# Reading a nanobody interface on a SUMO-like protein

The target is small ubiquitin-related modifier 2-like from the olive family, Oleaceae, or possibly one domain of it: MAVNSNGKRPLEMPIDHPKIKLCIKTQDGDEVYYRVRRDRKIHSLLMAYCKEKNFEYEVMRFVYDGRRLDVKKTPDEIGMEDEDSIDAFTHGSGGGYLTMTLG

The starting binder is a nanobody of 117 residues: QVQLQESGGGLVQAGGSLRLSCKASGIILSDYLTTWYRQAPGKERELVALILSDGSDGTVDSVKGRFTISRDNVQNTVYLEMNNLKPEDTAVYYCNAALLDDTERYWGQGTQVTVSS

The two are predicted to dock like this:
């Protein structure tokens, strides 16, 4: 078994993975702030958000930087930075959003 | 038998600090989503903070920058550090542990936090 470079054994551990701050914003203005591990798939965060807000995950759409979020990727793989936001809205609620093009 | 036991509540003046603990037996909290909720008299129970099995955590806007959730895997305990407490933080605080697939969910009995002006 290894230890980290300041321990005396070769590192095969871990352990303290830096987190980044992300915000998930709903279309009604609610915000939840997270400190997330950069090396874990974002899917678990999104499911936890939905479970605790009592949203049904399957009807939600998540957008980052104007693109549909690939939930199987980690924040590092997506290129997320500290203080970034994820926009969350219900699938099929886009009519109100799209009507702004008339004005 | 699964049990969650909250502790650390009490009476504190505005601006003060408390640390709540949720100690688990019968489950290992690092396998669960652990959540703090609170409920003030006459109000609906509301989410305060959560921590995932992988250690990612979140807080709601109303406590951002004041509350911090953490987990000690050796003690099998989740903490809520509450700083700069305000009278509107007065509530019973509940610990909850759940699997994401909804097959298991456990509640503690709650701990009272009272913040006086």
């Amino acid at each position: 078994m290894a230890v980290n470079s300041n321990g005396k054994r070769p590192l095969e551990m871990p352990i303290d993975h830096p987190k980044i701050k992300l915000c998930i914003k709903t279309q009604d203005g609610d915000e939840v702030y997270y400190r997330v591990r950069r090396d874990r798939k974002i899917h678990s965060l999104l499911m936890a958000y939905c479970k605790e807000k009592n949203f049904e995950y399957e009807v939600m759409r998540f957008v980052y930087d104007g693109r549909r979020l690939d939930v199987k990727k980690t924040p590092d793989e997506i290129g997320m930075e500290d203080e970034d936001s994820i926009d969350a809205f219900t699938h099929g609620s886009g009519g109100g959003y799209l009507t702004m093009t008339l004005g | 038998q699964v049990q969650l036991q909250e502790s650390g509540g009490g009476l504190v003046q505005a601006g003060g600090s408390l640390r709540l603990s949720c100690k688990a037996s019968g489950i290992i909290l690092s396998d669960y989503l652990t959540t703090w909720y609170r409920q003030a008299p006459g109000k609906e129970r509301e989410l305060v903070a959560l921590i995932l099995s992988d250690g990612s955590d979140g807080t709601v806007d109303s406590v951002k920058g004041r509350f911090t959730i953490s987990r000690d895997n050796v003690q099998n305990t989740v903490y809520l550090e509450m700083n700069n407490l305000k009278p509107e933080d007065t509530a019973v605080y509940y610990c909850n542990a759940a699997l994401l697939d909804d097959t298991e969910r456990y509640w503690g009995q709650g701990t009272q936090v009272t913040v006086s002006s």

Numbering runs sequentially along each chain and follows no antibody scheme. The site has a strand region (target K19 and E31 to R37), a loop residue (R40) and a helical region (S44, L45, M47, A48 and K51 to K53). The binder's CDR2 runs alongside the strand and reaches the helix, which CDR1 and CDR3 also meet. Framework residues touch both regions.

All structures and effects on binding here are computational predictions, and none has been measured. Each variant makes one replacement in the running best, which at first is the starting binder.

## 1. G58→T

With G58→T, the binder is predicted to bind far worse. Binder G58, in CDR2, only grazes target Y33 and Y34, and the threonine variant has no reliable modelled pose. Its neighbours D57 and T59 both make backbone hydrogen bonds to the target strand, so a branched side chain between them may disturb that close pairing. Glycine stays.

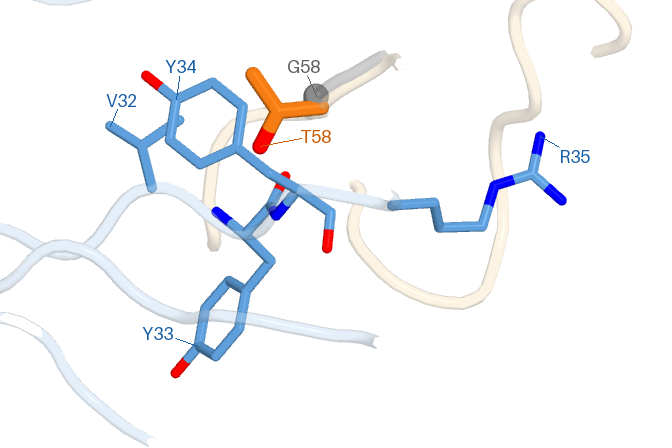
G58→T laid onto the earlier pose near target V32, Y33, Y34 and R35, with the old side chain in gray, the new one in orange and target residues in blue. Dashes in these pictures mark polar contacts in a single prediction; the description keeps to bonds found in a majority of the models.

## 2. L50→M

The L50→M variant shows better predicted binding. Binder L50, in CDR2, packs against target Y34 and E52, spanning strand and helix, and methionine keeps both partners. Elsewhere, binder D54 stops packing against target R37. The contacts do not explain the gain, though a flexible, unbranched chain may fit this space more comfortably. M50 is carried forward.

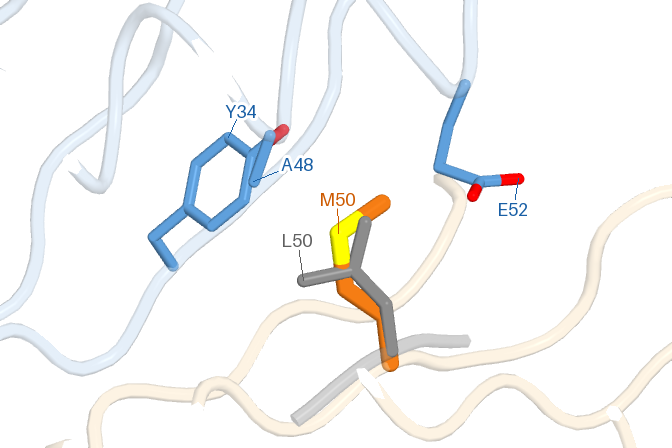
L50→M with target Y34, A48 and E52.

## 3. T59→W

Next to the running best, the T59→W variant is expected to bind the target better. The backbone of this CDR2 residue still hydrogen-bonds to that of target Y33, and the indole adds packing against Y33, Y34 and R35. Binder D54 regains its packing on target R37 but loses a backbone hydrogen bond to it. Binder L52 loses touch with target S44, and binder D57 loses its salt bridge to target K19.

A more hydrophobic side chain beside the tyrosines plausibly outweighs these losses. W59 joins M50 in the running best.

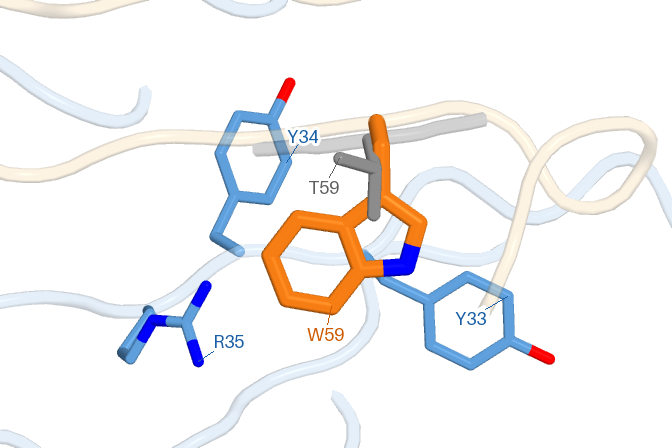
T59→W with target Y33, Y34 and R35.

## 4. D102→N

The computed verdict on D102→N is a roughly equivalent binder. In CDR3, binder D102 forms a salt bridge with target K51, and asparagine substitutes a neutral hydrogen bond. The charge therefore seems to add little, as is common for ion pairs that compete with water. The running best keeps D102.

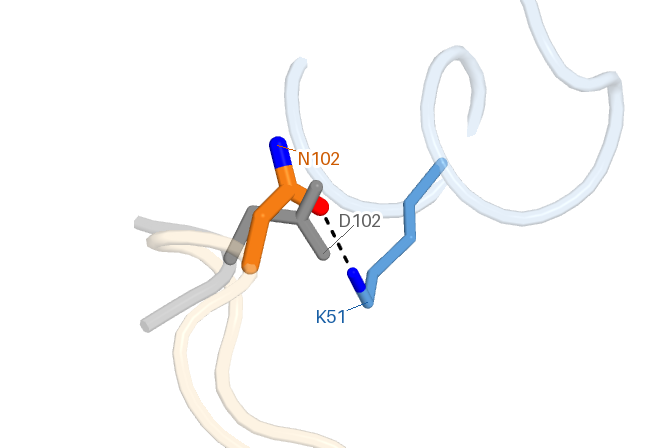
D102→N with target K51.

## 5. D57→L

As for D57→L, the binder ends up with much weaker predicted binding. Binder D57, in CDR2, pairs its backbone with that of target R35, packs against the arginine and forms a salt bridge with it. Leucine keeps only the backbone bond, and binder G55 also loses its hydrogen bond to target K19. Unlike the ion pair at position 102, this one appears to matter, perhaps because it steadies the loop against the strand. D57 stays.

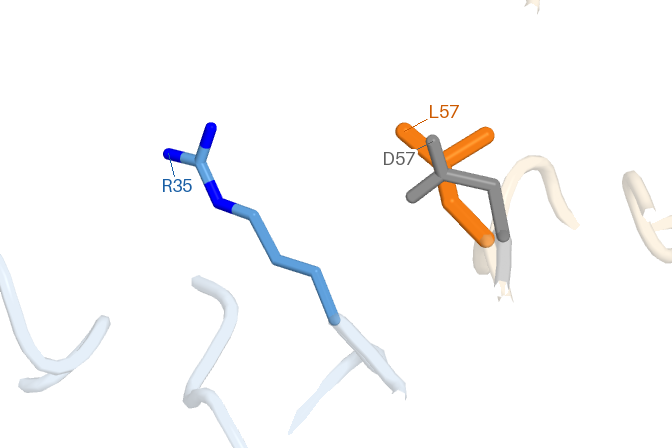
D57→L with target R35.

## 6. M50→Y

The M50→Y variant shows far poorer binding in the prediction. Binder M50 lies against target Y34 and E52, but with tyrosine the complex cannot be placed with confidence. Since leucine is accommodated and methionine is preferred, the likely problem is a rigid, polar-tipped ring in a space suited to an aliphatic chain. M50 is retained.

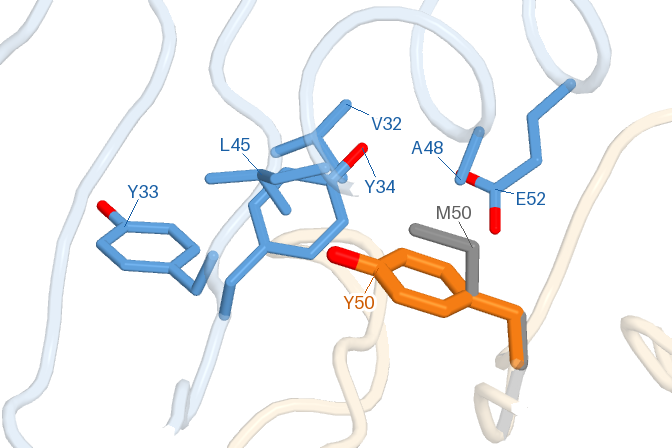
M50→Y laid onto the earlier pose, with target V32, Y33, Y34, L45, A48 and E52.

## 7. W59→E

Compared with the running best, W59→E is modelled as binding far worse. Glutamate keeps the backbone bond to target Y33 and trades the indole's packing for a salt bridge with R35. The contacts that binder L52, D54 and D57 lost on the arrival of tryptophan return, while D54 stops packing on target R37.

A new salt bridge is thus no guarantee of improvement. A carboxylate may be costly to desolvate beside the tyrosines, and binder D57 already offers R35 a negative charge. W59 stays.

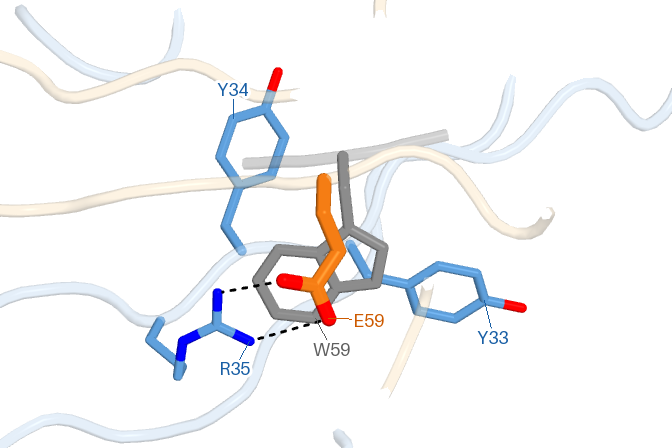
W59→E with target Y33, Y34 and R35.

## 8. L52→A

For L52→A, the computed verdict is a severely impaired binder. Binder L52, in CDR2, rests on A48 of the target helix, whereas alanine makes no lasting contact with the target. Because A48 is so small, the binder must supply the reach, and shortening the leucine probably leaves a gap. L52 is kept.

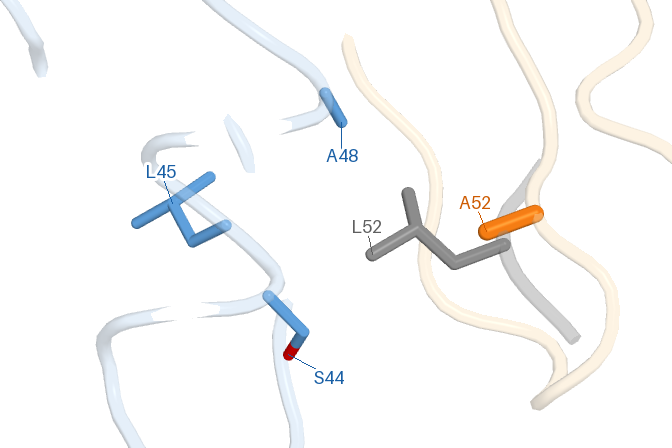
L52→A with target S44, L45 and A48.

## 9. G58→D

With G58→D, the binder ends up far worse in predicted binding. Glycine's light touch on target Y33 and Y34 gives way to a complex with no dependable pose. Aspartate differs from threonine in shape and charge yet fares similarly, which suggests that having a side chain at all is the difficulty. G58 remains.

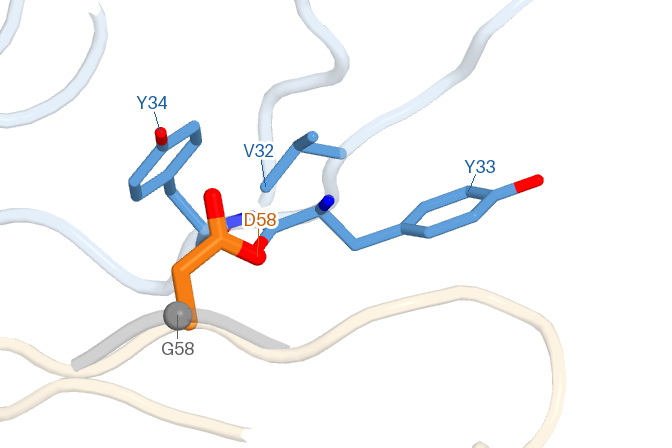
G58→D laid onto the earlier pose, with target V32, Y33 and Y34.

## 10. W59→I

The W59→I variant shows essentially unchanged predicted binding. Isoleucine preserves the backbone bond to target Y33 without the indole's packing. Binder L52, D54 and D57 recover their contacts with target S44, R37 and K19 respectively, while binder S56 loses its packing on target V36.

Glutamate restores those same contacts and fares much worse, so they cannot alone account for this result. Across threonine, tryptophan, glutamate and isoleucine, the simplest inference is that position 59 prefers a hydrophobic residue, aromatic or not. The running best keeps W59.

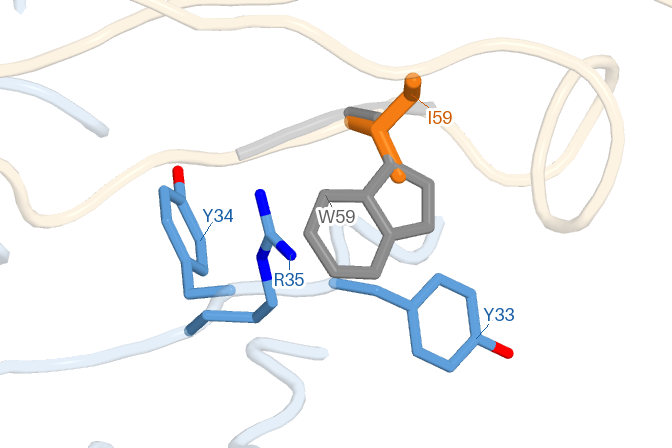
W59→I with target Y33, Y34 and R35.

## 11. G58→E

Next to the running best, the G58→E variant is expected to bind far worse. Again, a residue that merely brushes target Y33 and Y34 is replaced and no trustworthy pose emerges. A longer, more flexible side chain does not help. Position 58 probably needs either the small size of glycine or its backbone freedom, so G58 stays.

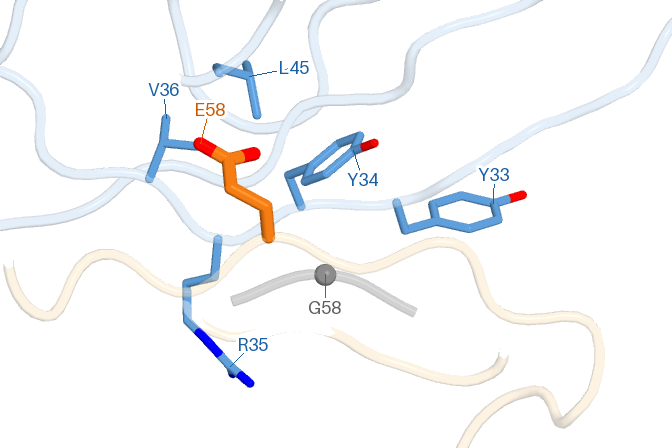
G58→E laid onto the earlier pose, with target Y33, Y34, R35, V36 and L45.

## 12. L100→W

The prediction for L100→W is a greatly impaired binder. Binder L100, in CDR3, lies across target S44, M47 and A48. Tryptophan still touches M47 and A48 but loses S44, and binder L33 is no longer packed against A48. The large ring may hinder the neighbouring loops from settling onto the helix. L100 is retained.

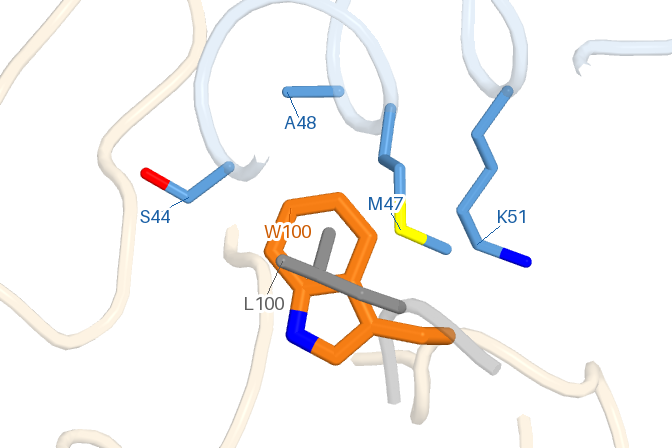
L100→W with target S44, M47, A48 and K51.

## 13. A98→I

As for A98→I, the binder is predicted to bind better. Both side chains at this CDR3 position pack against target K51, but the surroundings change. Binder L100 and D102 gain backbone hydrogen bonds to K51, and binder R105 now hydrogen-bonds to the lysine's backbone. The close approach of the positive charges of R105 and K51 disappears, as does the D102 salt bridge.

The larger side chain seems to seat the loop more favorably around the lysine. I98 is carried forward with M50 and W59.

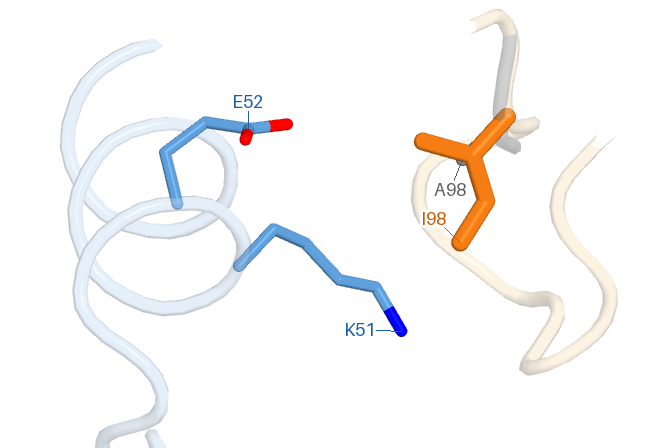
A98→I with target K51 and E52.

## 14. D54→E

The D54→E variant shows about the same computed binding. This CDR2 residue packs against target R37 and R40 in either form, and glutamate adds a backbone hydrogen bond to R37. Binder L52 regains target S44, while binder S56 loses target V36. This edge of the site apparently accepts either length of acidic side chain. D54 stays.

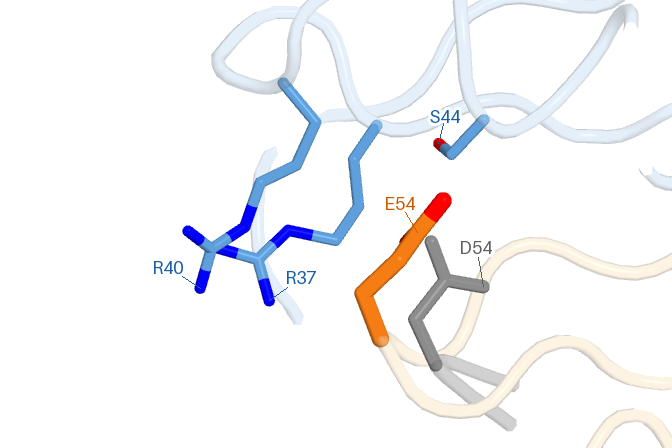
D54→E with target R37, R40 and S44.

## 15. L100→T

Against the running best, L100→T is modelled as binding about equally well. Threonine gives up leucine's packing on target S44, M47 and A48 but keeps the backbone hydrogen bond to K51. Binder G55 also loses its bond to target K19. Taken with the tryptophan variant, this suggests that excess bulk at position 100 costs more than lost packing does. L100 remains.

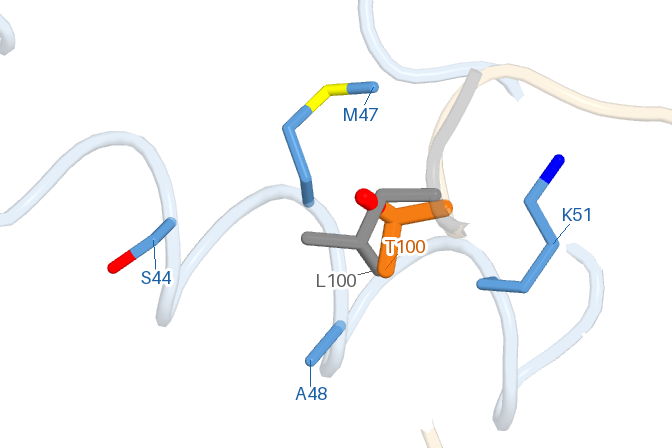
L100→T with target S44, M47, A48 and K51.

## 16. T35→N

For T35→N, the computed verdict is a much weaker binder. Binder T35, in CDR1, both hydrogen-bonds to target E52 and packs against it. Asparagine keeps a hydrogen bond but loses the packing. Binder Y37, L47, M50 and R105 also surround this glutamate, so the compact shape of threonine probably matters alongside its hydroxyl. T35 is kept.

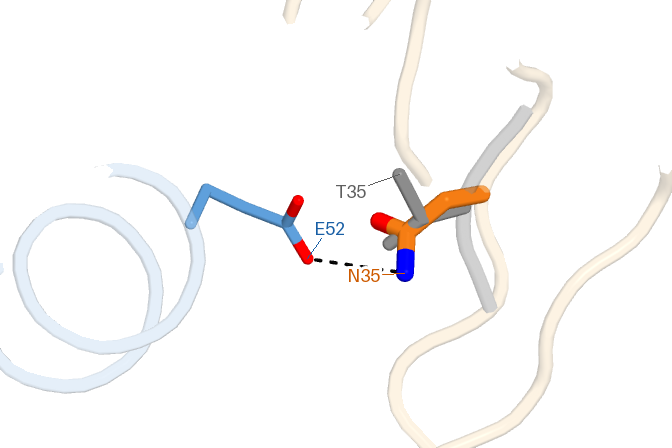
T35→N with target E52.

## 17. L33→E

With L33→E, predicted binding ends up far worse. Binder L33, in CDR1, packs against target A48 and E52, and the glutamate variant yields no convincing pose. The replacement would remove a hydrophobic contact and put a negative charge beside E52, and either effect could explain the result. L33 stays.

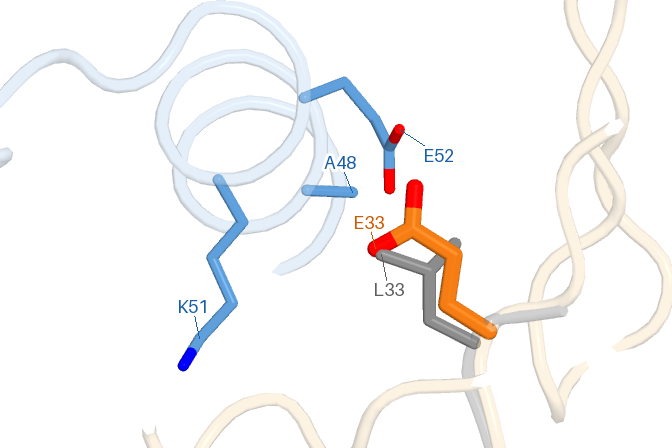
L33→E with target A48, K51 and E52.

## The final design and what the target wants

The overall best carries L50→M, T59→W and A98→I: QVQLQESGGGLVQAGGSLRLSCKASGIILSDYLTTWYRQAPGKERELVAMILSDGSDGWVDSVKGRFTISRDNVQNTVYLEMNNLKPEDTAVYYCNAILLDDTERYWGQGTQVTVSS

It is predicted to bind far better than the starting nanobody, and its interface is modelled with confidence.

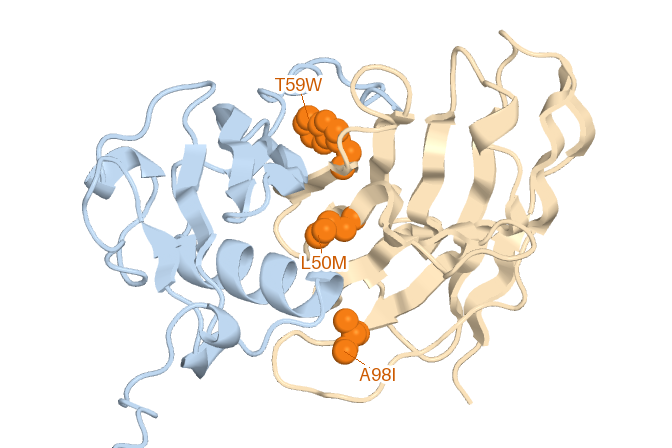
The whole final complex, with the target in pale blue, the binder in pale orange and the side chains that differ from the start as orange spheres.

Along the target strand, the predictions favor backbone pairing from binder positions 57 and 59 to target R35 and Y33. They favor aspartate at 57 for the salt bridge, glycine at 58, and a hydrophobic residue such as tryptophan or isoleucine at 59.

On the helix, they favor leucines at binder positions 33 and 52 against target A48, methionine at 50 between target Y34 and E52, and threonine at 35 against E52. Isoleucine is preferred to alanine at 98, beside target K51. There is more latitude at 54 (aspartate or glutamate), 100 (leucine or threonine) and 102 (aspartate or asparagine).

The predictions argue against adding a side chain at 58, bulky aromatics at 50 or 100, and negative charge at 33 or 59. They also disfavor shortening L52, swapping D57 for a hydrophobic residue, and trading the snug fit of T35 for a hydrogen bond alone.